# Redesigning a minibinder for a Streptomyces regulator

The target is a GbsR/MarR family transcriptional regulator from Streptomyces.

Target sequence: MLQTQSRVLACICVTNAGSMTAADLARRLRVSPASVSKAIGQLEGQEVIRRQRDPGQRRDRYTVDEDVMYRAVVGNLQRNAILAKTVRDGADTLGADTPAGSRMKTLGQFLDHLSHSLLTWMEQWCAARSPRQGAQGSDSETE

Starting binder: SDELREEFEAAKELARREPDLIDVYYLAQFEIILMVDPELREEYEEEQEELVEIVEEARRRRQ

Co-folded model of the target and the binder:
Amino acid sequence: MLQTQSRVLACICVTNAGSMTAADLARRLRVSPASVSKAIGQLEGQEVIRRQRDPGQRRDRYTVDEDVMYRAVVGNLQRNAILAKTVRDGADTLGADTPAGSRMKTLGQFLDHLSHSLLTWMEQWCAARSPRQGAQGSDSETE
Amino acid sequence: SDELREEFEAAKELARREPDLIDVYYLAQFEIILMVDPELREEYEEEQEELVEIVEEARRRRQ
């Protein structure tokens, strides 16, 4: 269920420890352990959260990618690209030589340009902020 | 506040048209806001639940 998935993700994001166990999540969200386990499985399968278990630890802890805000922005850019494709398909259906088709084609081109420019900027921004590609620190992505 | 209300209304309208564009990251952004501000949670908790229901209902219709 999306509601439990989004609450699990949000709960992990706001905790100072940066991670939570399934028991922590069930207690804080006041939902059943079964509901939490299902949501965790869904989020793991989508690669939204990661399982963390250091040698010697007894319980799995779950973390969200430290770039949660960047992932949200990338998701928004992907939605804009889907909208641009929908607009372009509509222009093809109406015929690019018609006034309506021509307007939709122009709008689609604008949305494509905007989305590409923003995505390129975000990729450059993330590369400049993350030392994992060059200098390496596990804490470079801290909040 | 008034900006958050506008964001919920825009999200609900988008969910009705294109539910696949509302993903778990998008929903989590709203939930984070409500988790850090108890007054906003009290005011908007039902709006968040409604948004999720609209997304799920719209996805079922498309199957």
């Amino acid at each position: 269920m999306l509601q439990t998935q989004s609450r699990v993700l949000a709960c992990i994001c706001v905790t100072n420890a940066g991670s939570m166990t399934a028991a922590d999540l069930a207690r804080r969200l006041r939902v059943s352990p079964a509901s939490v386990s299902k949501a965790i499985g869904q989020l793991e399968g989508q690669e939204v959260i990661r399982r963390q278990r250091d040698p010697g630890q007894r319980r799995d802890r779950y973390t969200v990618d430290e770039d949660v805000m960047y992932r949200a922005v990338v998701g928004n850019l992907q939605r804009n690209a889907i909208l641009a494709k929908t607009v372009r398909d509509g222009a093809d259906t109406l015929g690019a030589d018609t006034p309506a088709g021509s307007r939709m084609k122009t709008l689609g081109q604008f949305l494509d340009h905007l989305s590409h420019s923003l995505l390129t900027w975000m990729e450059q921004w993330c590369a400049a902020r993350s030392p994992r590609q060059g200098a390496q620190g596990s804490d470079s992505e801290t909040e | 506040s008034d900006e958050l209300r506008e964001e919920f209304e825009a999200a609900k309208e988008l969910a009705r048209r294109e539910p696949d564009l509302i993903d778990v990251y998008y929903l989590a952004q709203f939930e984070i806001i409500l988790m850090v501000d108890p007054e906003l949670r009290e005011e908007y908790e039902e709006e968040q639940e409604e948004l999720v229901e609209i997304v799920e209902e719209a996805r079922r219709r498309r199957q």

All structures and binding outcomes here come from computed predictions of the interface, and none has been measured.

## Design 1: Glu31Tyr

With Glu31Tyr, the binder is predicted to bind far worse. In the starting design, which is our reference, Glu31 sits on the binder's second helix and forms a salt bridge with the target's Arg7. Tyrosine replaces that negative charge with a bulky ring, and either difference could be costly. The variant cannot be placed reliably on the target, and the reference stays.

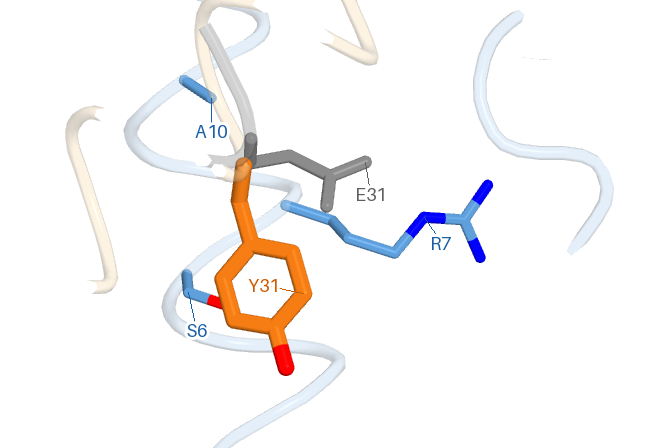
Glu31Tyr near the target's Ser6, Arg7 and Ala10, with the old side chain in gray, the new one in orange and target residues in blue. Each close-up shows one of several predicted models, with close polar atoms joined by dashes; a bond that most other predictions lack is treated as absent in the text.

## Design 2: Gln29Trp

Gln29Trp leaves predicted binding essentially unchanged. Gln29, also on the second helix, only grazes the target's Ala72 and Asn76, while tryptophan leans against its Val73. This looks like an edge position, where a large ring fits without adding much. Glutamine stays.

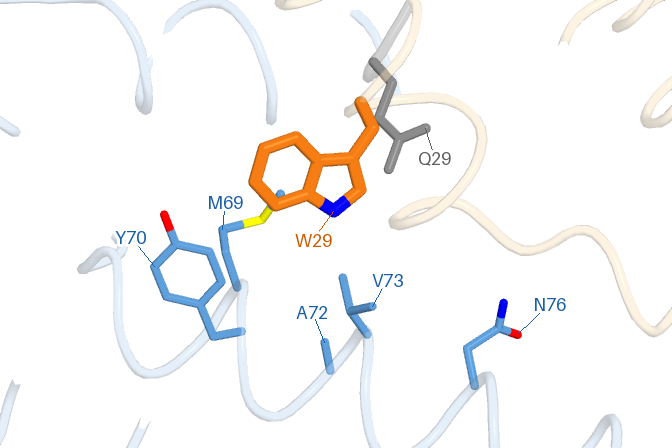
Gln29Trp with the target's Met69, Tyr70, Ala72, Val73 and Asn76.

## Design 3: Glu31His

The modelled interaction gets much weaker with Glu31His, and no dependable bound arrangement emerges. Histidine is smaller than tyrosine and can form hydrogen bonds, but it is mostly neutral and cannot replace glutamate's salt bridge to the target's Arg7. Polarity alone does not seem to be enough here, and the change is dropped.

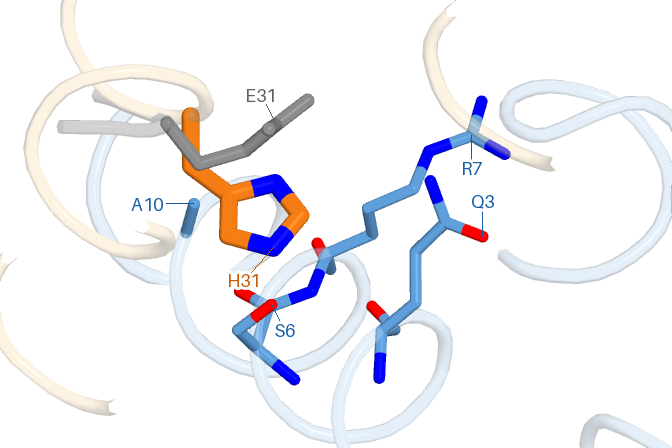
Glu31His with the target's Gln3, Ser6, Arg7 and Ala10.

## Design 4: Leu21Arg

Leu21Arg comes out ahead in the prediction. Leu21, in the loop before the binder's second helix, rests against the target's Arg79 and Leu83 and makes a backbone hydrogen bond to Arg79. Arginine loses those contacts and puts a positive charge near that same target arginine, which would normally be unfavorable.

The local contacts therefore do not explain the gain. Elsewhere, the binder's Arg59 now touches the target's Leu2, which may contribute. This design becomes the reference.

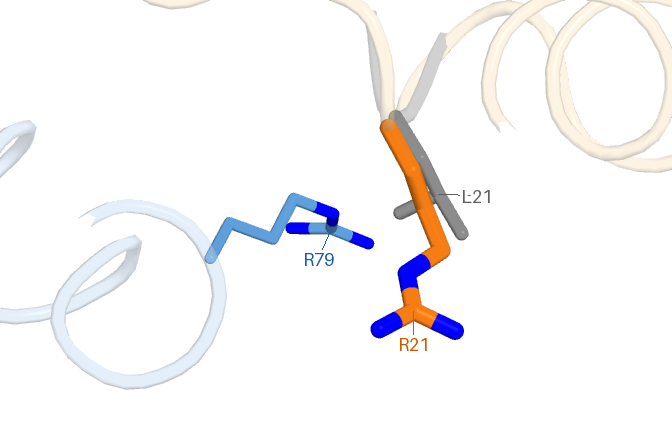
Leu21Arg beside the target's Arg79.

## Design 5: Ile32Leu

Predicted binding is reduced by Ile32Leu. From the second helix, Ile32 covers a nonpolar patch made of the target's Ala10, Cys13 and Val14. Leucine keeps only Ala10, and the binder shifts. Its Arg41 ends up near the target's like-charged Arg7, and its Arg59 leaves the target's Leu2.

Isoleucine and leucine are the same size but branch at different carbons, so this patch appears to be sensitive to shape. Ile32 is kept.

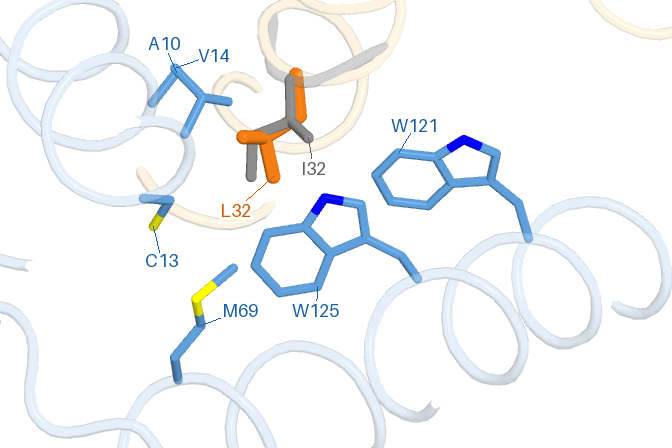
Ile32Leu with target residues including Ala10, Cys13 and Val14.

## Design 6: Tyr25Trp

Tyr25Trp ranks about level with the reference. Tyr25, on the second helix, lies against a broad hydrophobic surface formed by the target's Leu9, Val48, Val68, Met69 and Ala72. Tryptophan retains all of these and also reaches the target's Cys13 and Val64. Either aromatic ring seems to suit the site, but the wider reach brings no clear benefit, so tyrosine remains.

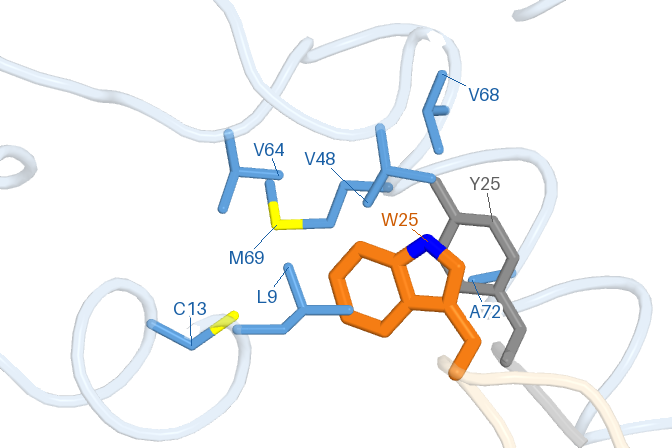
Tyr25Trp among the target's Leu9, Cys13, Val48, Val64, Val68, Met69 and Ala72.

## Design 7: Val24Tyr

Val24Tyr falls far behind in the prediction. Val24, near the start of the second helix, nestles among the target's Gln5, Ser6, Leu9 and Leu43. With tyrosine, the binder's position on the target becomes uncertain. A pocket that suits a compact branched side chain probably has no room for a long, rigid ring. The reference is unchanged.

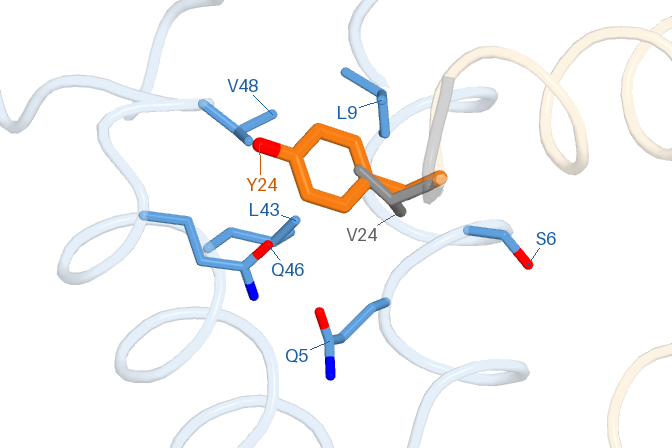
Val24Tyr with the target's Gln5, Ser6, Leu9, Leu43, Gln46 and Val48.

## Design 8: Leu14Ala/Glu31Gly

Together, Leu14Ala and Glu31Gly rank far worse, and the complex cannot be modelled with confidence. Leu14, on the binder's first helix, has no consistent contact with the target, though trimming it could affect the binder's own fold. Glycine at 31 removes the salt bridge to the target's Arg7 and the contact with its Ala10, and it also tends to destabilize helices.

The earlier results at 31 make glycine a suspect, but the two effects cannot be separated here. Neither change is kept.

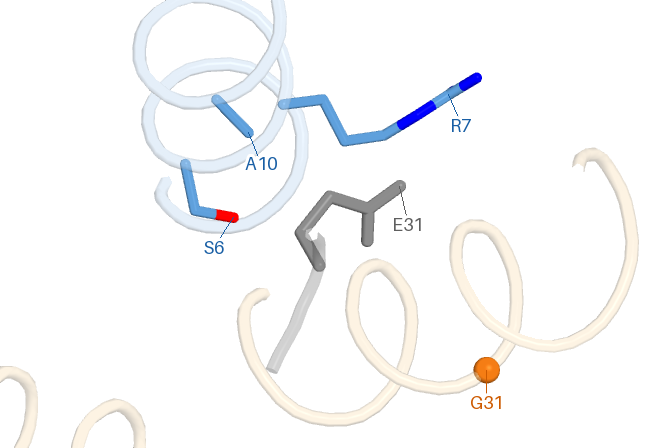
Glu31Gly with the target's Ser6, Arg7 and Ala10.

## Design 9: Val24Ile

Val24Ile strengthens the modelled interaction. Isoleucine keeps valine's contacts with the target's Gln5, Ser6, Leu9 and Leu43 and extends to its Val48, while the binder shifts position. It adds a single carbon and preserves valine's branch next to the backbone, which plausibly fills spare room without the crowding expected from tyrosine. Ile24 joins Arg21 in the new reference.

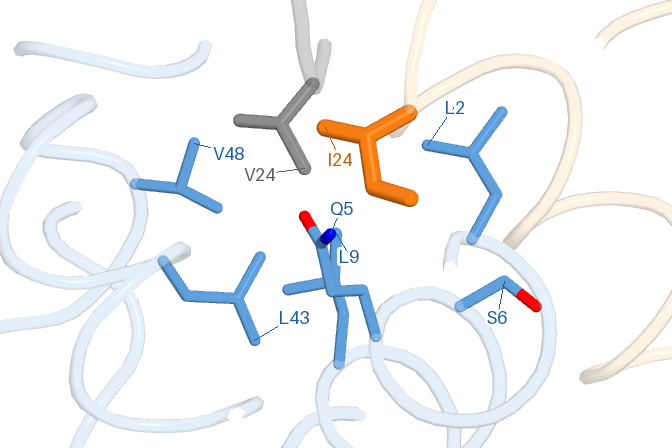
Val24Ile with the target's Leu2, Gln5, Ser6, Leu9, Leu43 and Val48.

## Design 10: Leu27Tyr

The Leu27Tyr variant is predicted to bind much worse. Leu27, on the second helix, makes a hydrophobic contact with the target's Leu2. Tyrosine is longer, flatter and polar at its tip, and may not fit where the two chains come this close. That remains a guess, since the variant has no trustworthy docked structure. Leucine stays.

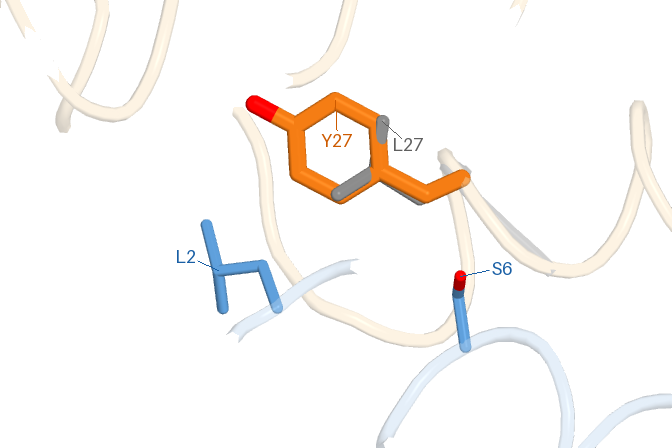
Leu27Tyr near the target's Leu2 and Ser6.

## Design 11: Ala28Met/Met35Tyr

Ala28Met/Met35Tyr, which enlarges two residues on the second helix, weakens the modelled interaction. Methionine at 28 keeps alanine's contact with the target's Leu9 and adds its Ala10. Tyrosine at 35 gives up methionine's contacts with the target's Arg7, Ala10 and Cys11, instead touching its Val14 and hydrogen bonding to its Arg28.

The binder also loses the salt bridge from Glu31 to the target's Arg7 and the contact from Ile32 to the target's Cys13. The extra bulk may disturb the fit of the helix, though neither change can be blamed individually. Both are discarded.

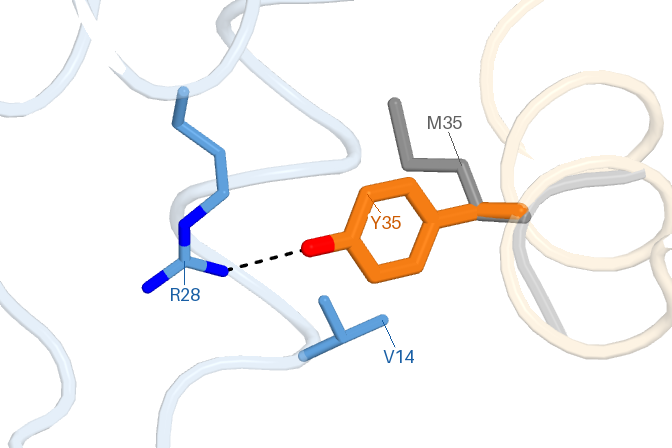
Met35Tyr with the target's Val14 and Arg28.

## Design 12: Glu31Asp

Predicted binding is improved by Glu31Asp. Glutamate has a salt bridge to the target's Arg7 and touches its Ala10. The shorter aspartate still lies against Arg7, but trades the salt bridge for a hydrogen bond to the target's Ser6. The backbone at binder residues Leu27 and Ala28 also gains hydrogen bonds to that serine, and the binder's Glu7 meets the target's Ile82.

So this particular salt bridge is dispensable. A short acidic side chain may let the helix settle against the target's Ser6 while keeping negative charge near its Arg7, a combination that tyrosine, histidine and glycine cannot offer. Asp31 is carried into the reference.

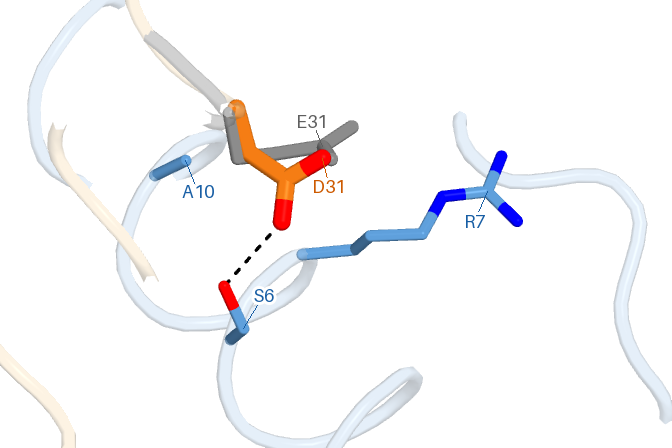
Glu31Asp with the target's Ser6, Arg7 and Ala10.

## Design 13: Gln29Ala/Ala58Ser

The pair Gln29Ala/Ala58Ser ranks better than the reference. Gln29 by now touches the target's Leu83, whereas alanine makes no lasting contact. Position 58, on the binder's third helix, has no regular target contact as either alanine or serine. Elsewhere, the binder's Ala28 gains the target's Ala10, while its Glu7 and Ile33 lose the target's Ile82 and Thr86, respectively.

The contacts offer no clear explanation, and the credit cannot be assigned to either change. Both go forward in the new reference.

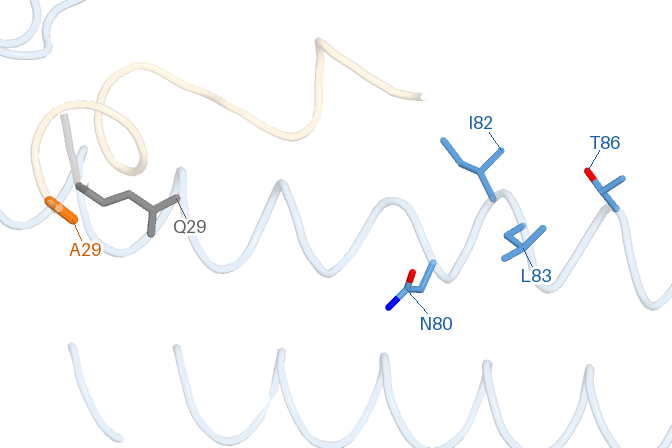
Gln29Ala with the target's Asn80, Ile82, Leu83 and Thr86.

## Design 14: Ile24Leu

Ile24Leu sharply reduces predicted binding. In the current reference, Ile24 contacts the target's Gln5, Ser6, Leu9 and Val48. Leucine touches all of them and the target's Leu43 as well, so lost contacts are not the explanation. Valine and isoleucine both branch right next to the backbone, while leucine and tyrosine do not, which suggests that the pocket prefers that shape. Isoleucine is retained.

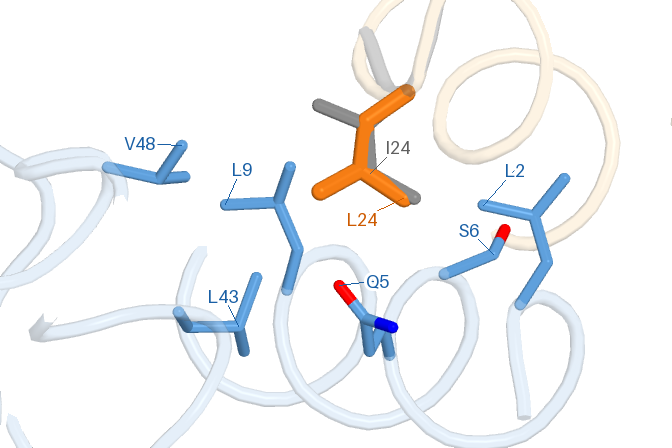
Ile24Leu with the target's Leu2, Gln5, Ser6, Leu9, Leu43 and Val48.

## Design 15: Val55Tyr

With Val55Tyr, the design comes out well behind in the prediction. Val55, on the third helix, rests against the target's Leu2. Tyrosine does too, but the binder's Ala28 loses contact with the target's Ala10. The larger ring may nudge the binder out of its best fit, although so modest a difference in contacts hardly accounts for so large a drop. Valine stays.

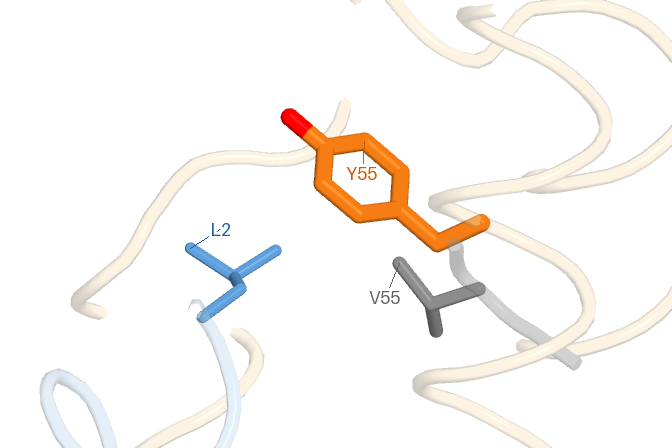
Val55Tyr beside the target's Leu2.

## Design 16: Asp31Phe

Asp31Phe is predicted to bind far worse, and it yields no convincing placement on the target. Phenylalanine can neither make aspartate's hydrogen bond to the target's Ser6 nor supply a negative charge. Its result matches those of tyrosine and histidine, supporting the idea that this site favors an acid over a ring. The reference keeps Asp31.

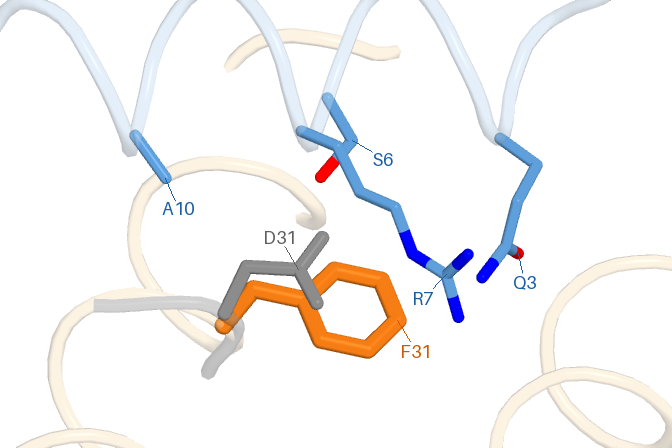
Asp31Phe with the target's Gln3, Ser6, Arg7 and Ala10.

## Design 17: Glu56Lys

Glu56Lys makes the modelled interaction much weaker. Glu56, on the third helix, touches the target's Leu2 and hydrogen bonds to its backbone. A carboxylate can accept a hydrogen bond from a backbone NH, whereas lysine's positive tip can only donate. Losing that anchor is a likely cause, though the variant's binding mode is too uncertain to confirm it. The change is not kept.

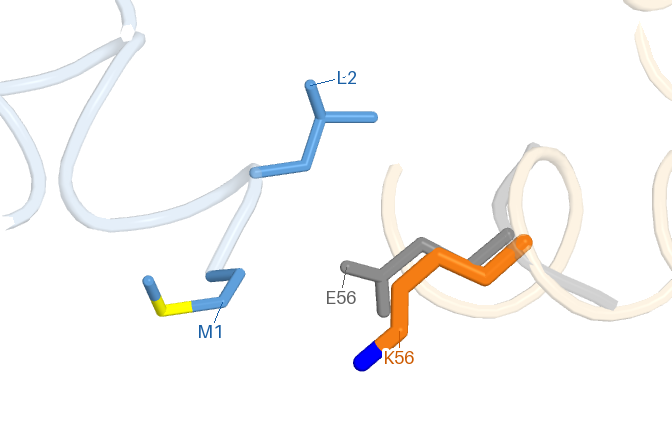
Glu56Lys near the target's Met1 and Leu2.

## The final design

The best binder overall is design 13, which carries Leu21Arg/Val24Ile/Gln29Ala/Glu31Asp/Ala58Ser. It is predicted to bind far better than the starting design, and its interface is modelled with confidence.

Final binder: SDELREEFEAAKELARREPDRIDIYYLAAFDIILMVDPELREEYEEEQEELVEIVEESRRRRQ

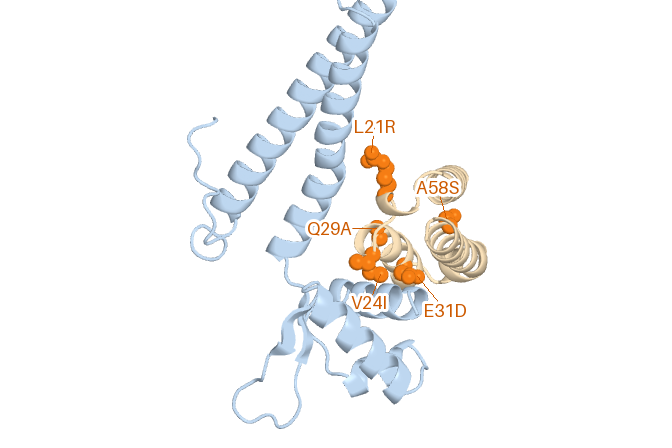
The final complex, with the target in pale blue, the binder in pale orange and the side chains that differ from the start as orange spheres.

## What this target wants

The predictions favor a binder whose second helix fits closely along the target's N-terminal helix. They prefer isoleucine at binder position 24, in the pocket by the target's Leu9 and Val48, and at 32, over its Ala10, Cys13 and Val14. Position 25 accepts tyrosine or tryptophan. The best design also keeps a small Ala28 and a flexible Met35, although these are only tested together.

Polar contacts frame this hydrophobic core. Aspartate is the favored residue at binder position 31, hydrogen bonding to the target's Ser6 alongside the backbone of binder residues 27 and 28. In the final model, the binder's Glu45 and Glu49 form salt bridges with the target's Arg7. The target's Leu2 is surrounded by the binder's aliphatic Leu27, Val52 and Val55, with Glu56 holding its backbone. In the binder's loop, Asp20 and Arg21 make backbone hydrogen bonds to the target's Arg79 and Asn76, respectively, though the advantage of arginine remains unexplained.

The predictions argue against tyrosine at binder positions 24, 27 and 55, any of the rings tried at 31, leucine at 24 or 32, and a positive charge at 56. On this surface, they reward side chains of matching shape more than added bulk or extra contacts.